# Editing a nanobody against a Chloroflexota glutaredoxin domain

The target is a glutaredoxin domain-containing protein from Chloroflexota, and the sequence here may be just one domain of it. The site is mostly loops, with charged side chains lying beside hydrophobic residues from neighbouring helices.

Target sequence: MTQPTSEIVMYTHPDCPFSAAAKMDYRRNKTPYTEIDLGQQPEKIPELTALTNGERITPVIVEGSQVTIGFKGQY

Starting nanobody (VHH): QVQLQESGGGLVQPGGSLRLSCAASGFTFDDYRMNWVRQAPGEGREWVSSINWNGKHTYYADSVKGRFTIARDNVKNTLYLLMDSLKSDDTAVYYCARSSGFSRYIPEDSGSWGQGTQVTVSS

Folding the sequences together gives this model.
Amino acid sequence: MTQPTSEIVMYTHPDCPFSAAAKMDYRRNKTPYTEIDLGQQPEKIPELTALTNGERITPVIVEGSQVTIGFKGQY
Amino acid sequence: QVQLQESGGGLVQPGGSLRLSCAASGFTFDDYRMNWVRQAPGEGREWVSSINWNGKHTYYADSVKGRFTIARDNVKNTLYLLMDSLKSDDTAVYYCARSSGFSRYIPEDSGSWGQGTQVTVSS
Repeated sequence: MTQPTSEIVMYTHPDCPFSAAAKMDYRRNKTPYTEIDLGQQPEKIPELTALTNGERITPVIVEGSQVTIGFKGQY
Repeated sequence: QVQLQESGGGLVQPGGSLRLSCAASGFTFDDYRMNWVRQAPGEGREWVSSINWNGKHTYYADSVKGRFTIARDNVKNTLYLLMDSLKSDDTAVYYCARSSGFSRYIPEDSGSWGQGTQVTVSS
């Protein structure tokens, strides 16, 4: 499945400092993204684990077909 | 209140085995990633092993791969570390630590850590 390359979705959790760091970096650089906060939307956790081979890791950043686990290698 | 209490440490000869346990209470155990971290005298803390909330993903430091096995029992709220082929370099206090179920980060506050159990490997 191919998604548009201009849309960025970030899966985050409030207990993850690396999710917080990623959001702060994107805000500083004015990079638009859609946040899926798994603390607010726990029903989306299966969506995350489908991207991570069953692991609960945040942040996960999706842009088109590219999935990045972590922020600057941290999760 | 979060409580983590390690047990099972002791004195063992090189090549020997020990099983560490960590009893957890005061939080929903199966929402969290659990970790073993050790500290030898005069050294900083060294991450040893981690296991995700449901036990299906396990991670090991290179220094312990093939010798140590991490496991969890989410019914008994207990974390384990089975240590085989022990060496003198494994001598340390071993701590049980919890981290968010969504991060490898282990908070440094005392509430995320147990008191530790001593493992001594000596001839």

All structures and outcomes here are computed predictions, untested by experiment. Numbering is sequential along each chain and follows no antibody scheme.

In the starting model, the binder's CDR1 and CDR2 gather around target E55, while CDR3 lies across target D15 to F18, T58 and Y75. Each trial edits the parent sequence, meaning the best design so far.

## Trial 1: F102->G

The F102->G variant is predicted to bind about as strongly as the parent sequence, which is kept. In CDR3, the phenylalanine rests against target H13, L38, I45, L48, R56 and T58. Glycine gives up that packing but keeps the main-chain hydrogen bond to the target's T58 backbone.

Elsewhere, binder R33 loses its salt bridge to target E55, and binder H57 lets go of target N53 and E55. In exchange, binder D30 reaches target R56, and binder D31 and Y32 meet target H13. These new CDR1 contacts may offset the losses.

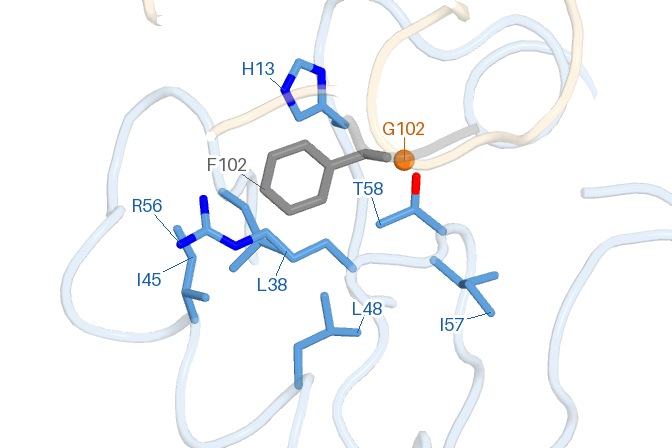
F102->G, with the old side chain in gray, the new residue in orange and target residues, including H13, L38 and T58, in blue. These views use one predicted model apiece and draw its polar contacts as dashes; only those that persist from model to model count as bonds in the text.

## Trial 2: D31->G/F102->P

Compared with the parent sequence, the binder carrying D31->G/F102->P shows a large loss of predicted affinity. Binder D31 in CDR1 only grazes target R56, whereas F102 pairs its backbone with target T58. The variant cannot be placed reliably. Proline lacks an amide hydrogen and restricts the main chain, so it could disrupt that pairing, though the two edits are not separated.

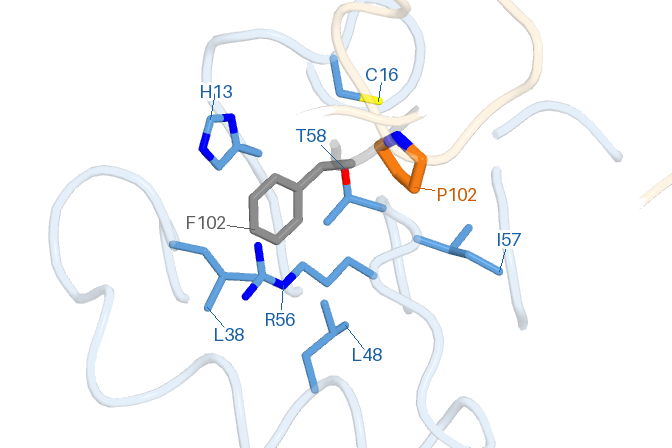
F102->P, overlaid on the parent's pose, near target H13, R56 and T58.

## Trial 3: S103->N

Predicted binding after S103->N is weaker. The small CDR3 serine sits against target C16, and with asparagine the binding mode becomes uncertain. A longer side chain ending in an amide may be hard to fit there.

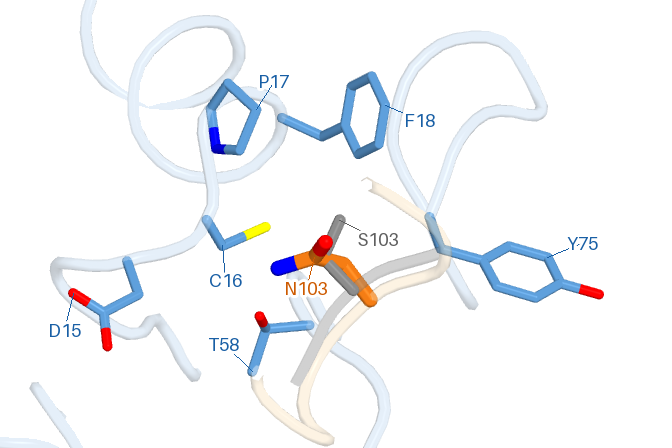
S103->N beside target C16, P17 and F18.

## Trial 4: F102->E

For engagement of the target, F102->E is a large computed loss. No dependable pose emerges, but the edit would put a carboxylate where the ring meets target L38, I45 and L48. Since glycine is tolerated, burying a charge is a likelier problem than losing the ring.

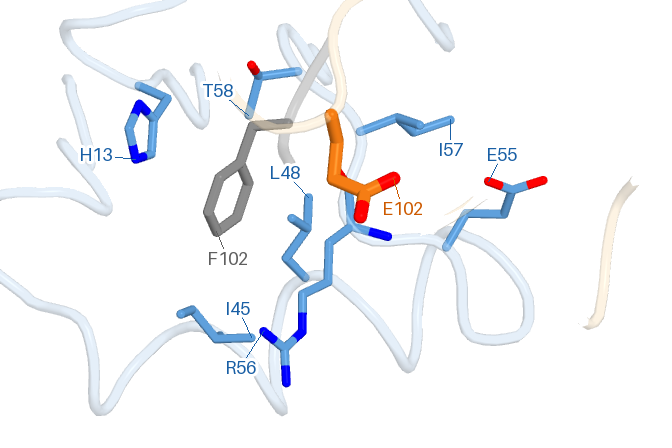
F102->E with target H13, I45, L48 and T58.

## Trial 5: W53->K

With W53->K in place, modelled binding is weaker than for the parent sequence. Binder W53 in CDR2 lays its indole against target E55 and R56; the lysine variant has no well-defined placement. Lysine lacks that flat surface, and its charge, although complementary to target E55, may be unwelcome beside R56.

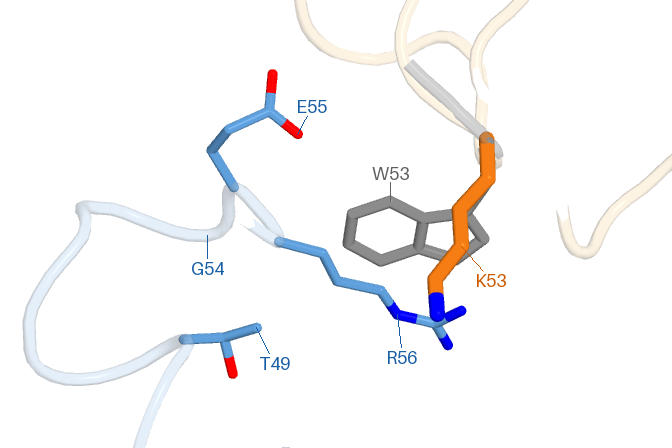
W53->K, overlaid on the parent's pose, beside target E55 and R56.

## Trial 6: W53->E/S103->V

The binder bearing W53->E/S103->V is expected to hold the target less well than the parent sequence. It replaces both the indole over target E55 and R56 and the serine against target C16, and its new contacts cannot be assigned. Glutamate could repel target E55, and branched valine could crowd the cysteine; either or both may be responsible.

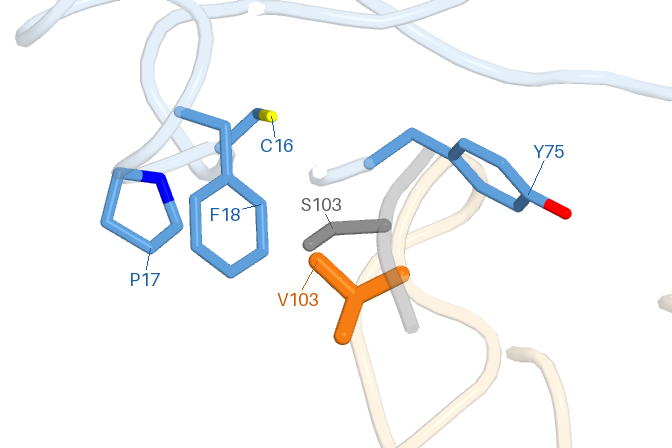
S103->V, superposed on the parent's pose, with target C16, P17, F18 and Y75.

## Trial 7: T28->P/S103->T

The T28->P/S103->T variant is predicted to bind more strongly, and it becomes the parent sequence. Threonine keeps the contact with target C16, while hydrogen bonds appear from binder S100 to target D15 and from binder R104 to target Y75. Position 28 in CDR1 makes no persistent contact before or after, so any effect of proline is presumably indirect. This trial alone cannot say which edit helps.

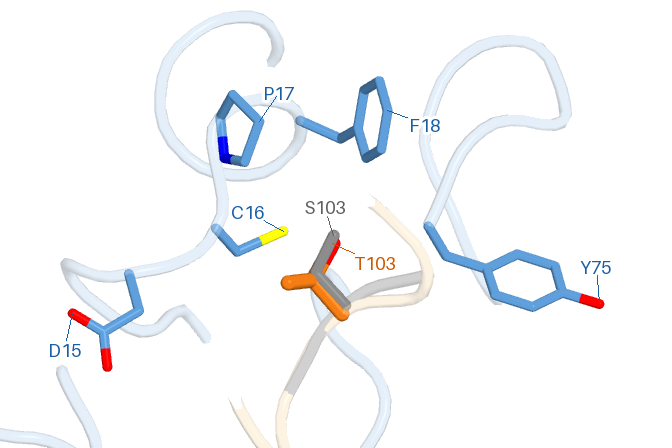
S103->T near target D15, C16 and Y75.

## Trial 8: H57->R

Relative to the parent sequence, H57->R lowers predicted affinity. Arginine at this CDR2 position preserves the hydrogen bond to the backbone of target N53 but loses histidine's packing against target E55. The hydrogen bonds just gained by binder S100 and R104 also disappear. The compact ring seems to fit better than a long cation, even with an acid nearby.

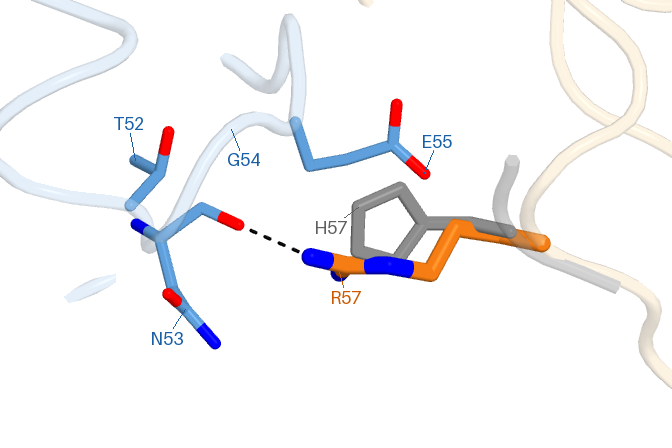
H57->R alongside target N53, G54 and E55.

## Trial 9: T103->F

Computed binding after T103->F is much weaker. Threonine lies against target C16, whereas the phenylalanine variant finds no convincing pose. Together with the asparagine result, this suggests that there is little room at binder position 103.

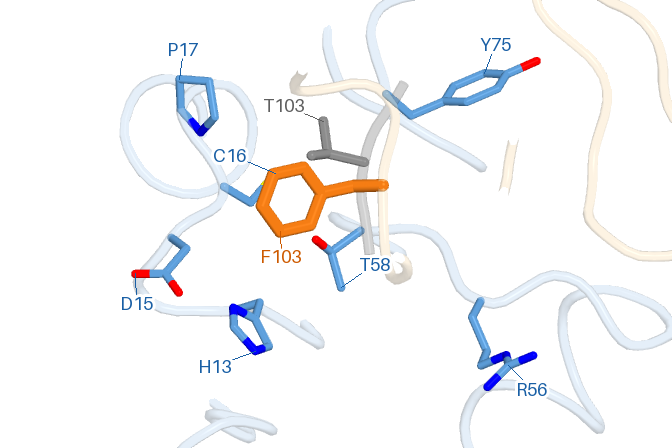
T103->F with target D15, C16, P17 and Y75.

## Trial 10: D30->M/W53->Y

The predicted result of D30->M/W53->Y is a loss of binding. Binder D30 in CDR1 has no stable partner on the target, while W53 covers target E55 and R56. The variant's placement is uncertain. Tyrosine may be an incomplete substitute for the larger indole, but an indirect effect of the methionine cannot be excluded.

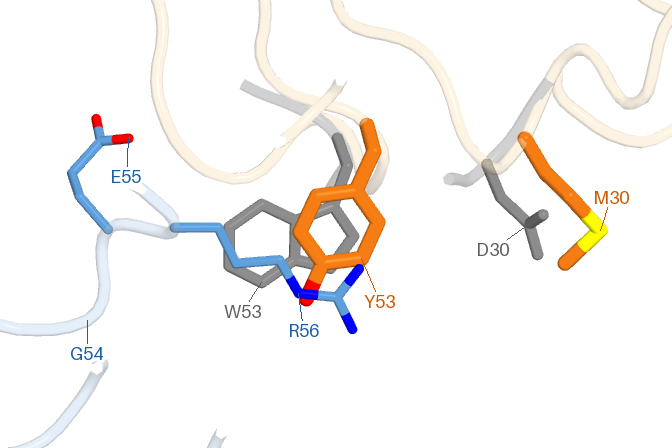
D30->M/W53->Y with target G54, E55 and R56.

## Trial 11: Y105->D

With Y105->D in place, binding is predicted to be far weaker than for the parent sequence. This CDR3 tyrosine leans on target P17 and F18, and without it the complex is poorly defined. Proline and phenylalanine offer a good surface for an aromatic ring, one that a short, charged aspartate probably cannot cover.

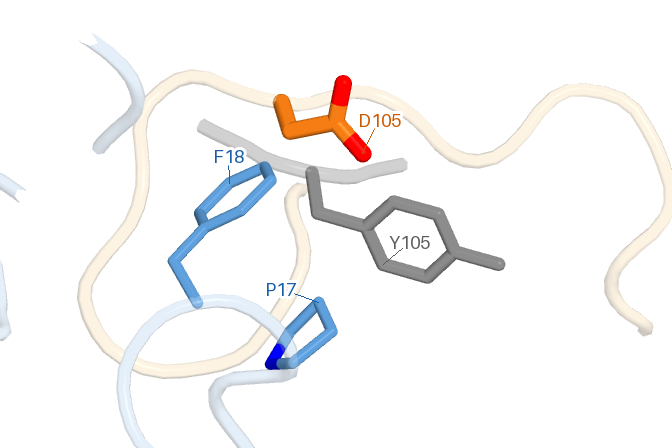
Y105->D next to target P17 and F18.

## Trial 12: W53->L/Y59->I

The binder bearing W53->L/Y59->I is expected to hold the target far less well than the parent sequence. Both edits alter how CDR2 meets target E55: leucine replaces the indole lying over it, and isoleucine cannot supply the side-chain hydrogen bond of binder Y59. There is no trustworthy new pose, and the cost cannot be divided between the edits.

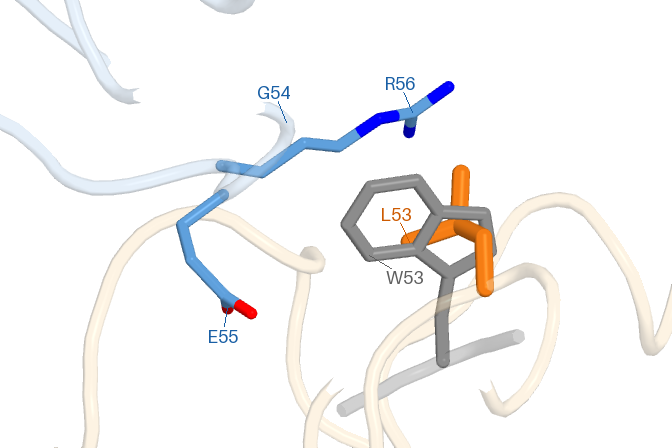
W53->L beside target G54, E55 and R56.

## Trial 13: T103->S

The T103->S variant is modelled as binding more strongly than the parent sequence and is carried forward. Serine still touches target C16. Binder W53 and R104 gain hydrogen bonds to the backbones of target G54 and Y75, respectively. Meanwhile, target E55 loses its salt bridge with binder R33 and its packing with W53, and target D15 loses its bond to binder S100. This mixed exchange does not clearly explain the gain.

The design now differs from the start only by T28->P, so the improvement in trial 7 can be credited to proline, perhaps through stiffening of CDR1.

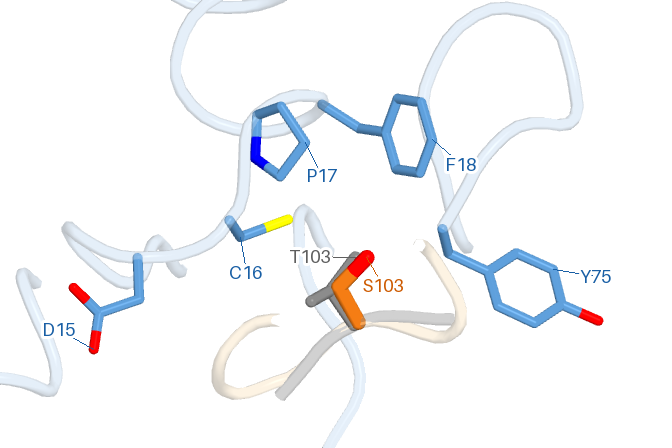
T103->S near target D15, C16 and Y75.

## Trial 14: G101->R

Compared with the parent sequence, the binder carrying G101->R gains predicted affinity, and the edit is kept. Glycine in CDR3 only brushes target H13, D15 and C16. Arginine lies against target H13 and D15 and forms a salt bridge with the aspartate, a plausible source of the gain.

Around target E55, the salt bridge from binder R33 returns and binder Y59 adds packing, while binder N52 loses its own. Binder W53 gives up its hydrogen bond to target G54.

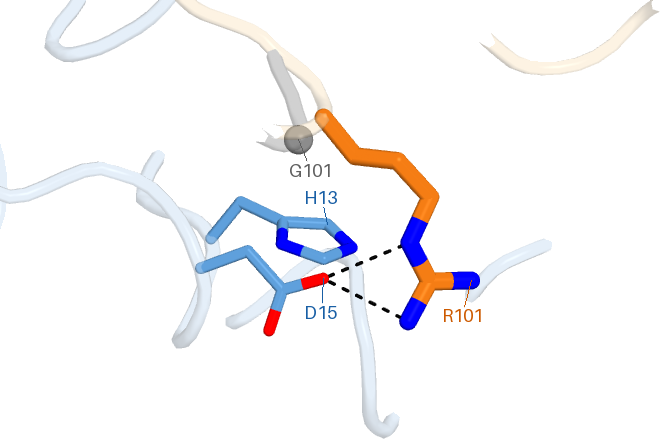
G101->R with target H13 and D15.

## Trial 15: Y59->P/F102->N

Predicted binding after Y59->P/F102->N is much weaker, and no reliable pose remains. Proline removes the tyrosine's hydrogen bond and packing with target E55 and may distort the binder's strand. Asparagine would bring a polar amide toward target L38, I45 and L48. Either change could account for the loss.

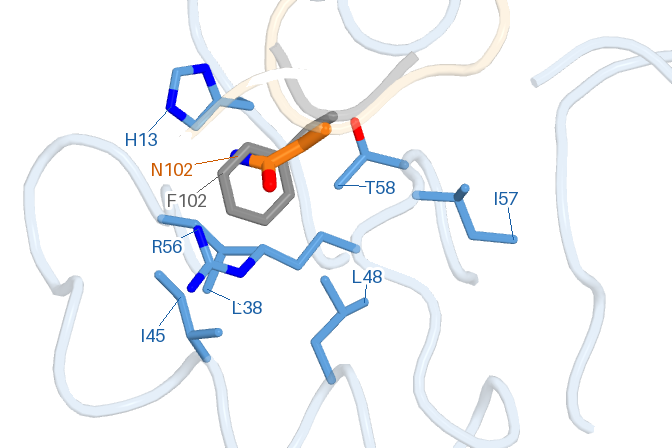
F102->N with target L38, I45, L48 and T58.

## Trial 16: S100->F

For engagement of the target, S100->F is a large predicted loss. The CDR3 serine makes only glancing contact with target D15 and P17, whereas phenylalanine settles against P17. That added packing does not explain the result; the bulky ring may strain the surrounding loop.

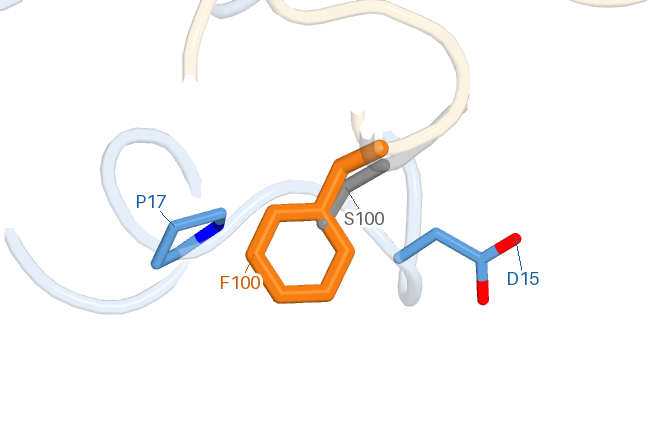
S100->F beside target D15 and P17.

## Trial 17: S103->I/Y105->L

With S103->I/Y105->L in place, computed binding is far weaker than for the parent sequence. Isoleucine adds branched bulk where serine meets target C16, and leucine removes the aromatic face over target P17 and F18. The new contacts are uncertain. Both edits resemble earlier unfavorable ones, but neither is tested alone.

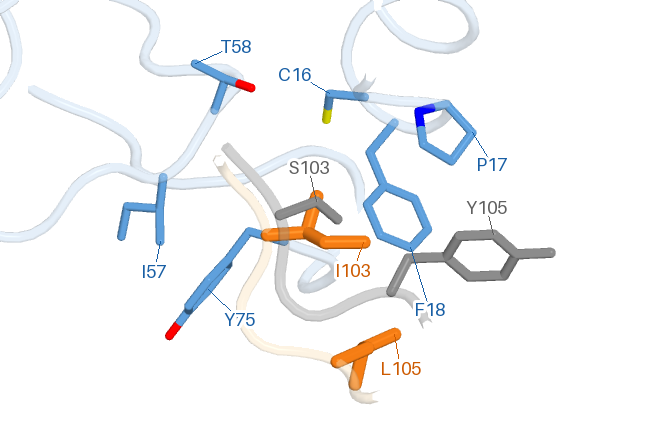
S103->I/Y105->L with target C16, P17 and F18.

## Trial 18: R101->N

The binder bearing R101->N is expected to hold the target much less well than the parent sequence. Asparagine loses the packing against target H13 and D15, along with the salt bridge, and touches target R56 instead. Binder S100 regains its hydrogen bond to target D15, apparently too little to compensate. This supports the idea that arginine's reach and charge matter here.

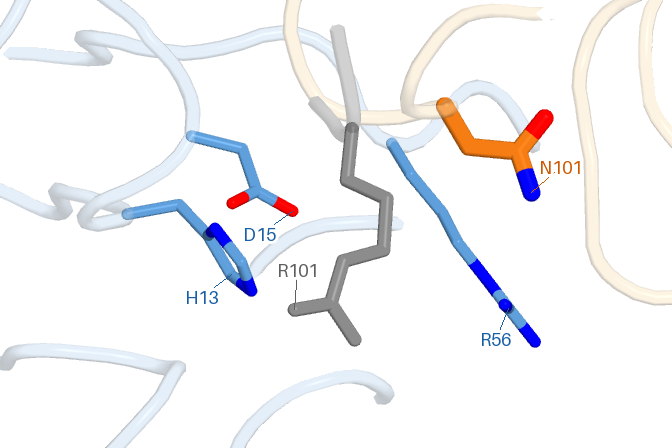
R101->N near target H13, D15 and R56.

## The final design

The best design comes from trial 14 and carries T28->P/G101->R. It is predicted to bind far better than the starting nanobody, with moderate confidence in the modelled interface.

Final sequence: QVQLQESGGGLVQPGGSLRLSCAASGFPFDDYRMNWVRQAPGEGREWVSSINWNGKHTYYADSVKGRFTIARDNVKNTLYLLMDSLKSDDTAVYYCARSSRFSRYIPEDSGSWGQGTQVTVSS

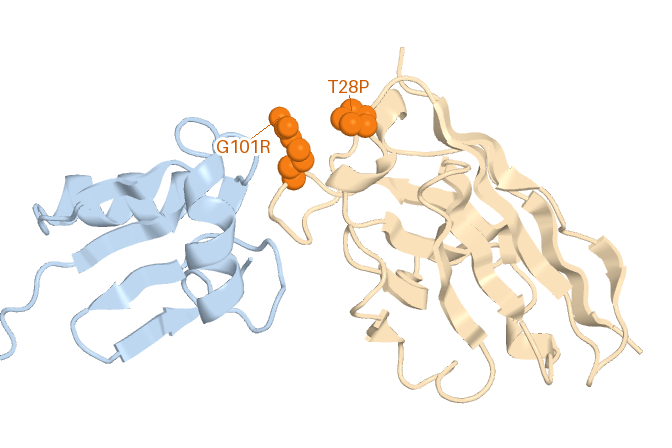
The final complex, with the target in pale blue, the binder in pale orange and the side chains changed by T28->P/G101->R as orange spheres.

## What this target wants from a binder

In CDR3, the predictions favor arginine at 101 to pair with target D15, a small serine at 103 against target C16, and an aromatic tyrosine at 105 over target P17 and F18. Binder F102 and R104 make backbone hydrogen bonds with target T58 and Y75, respectively. Phenylalanine at 102 suits the hydrophobic patch there, although glycine does about as well with rearranged contacts.

Around target E55 and R56, the favored design offers salt bridges from binder R33 and D31, respectively, and ring surfaces from binder W53, H57 and Y59. Proline at binder position 28 appears to help without any lasting target contact.

The predictions argue against bulk at binder positions 100 and 103, acids at 102 and 105, asparagine at 101, and flexible cations in place of the rings at 53 and 57. Proline at 59 or 102 is also suspect, though each appears only alongside another edit.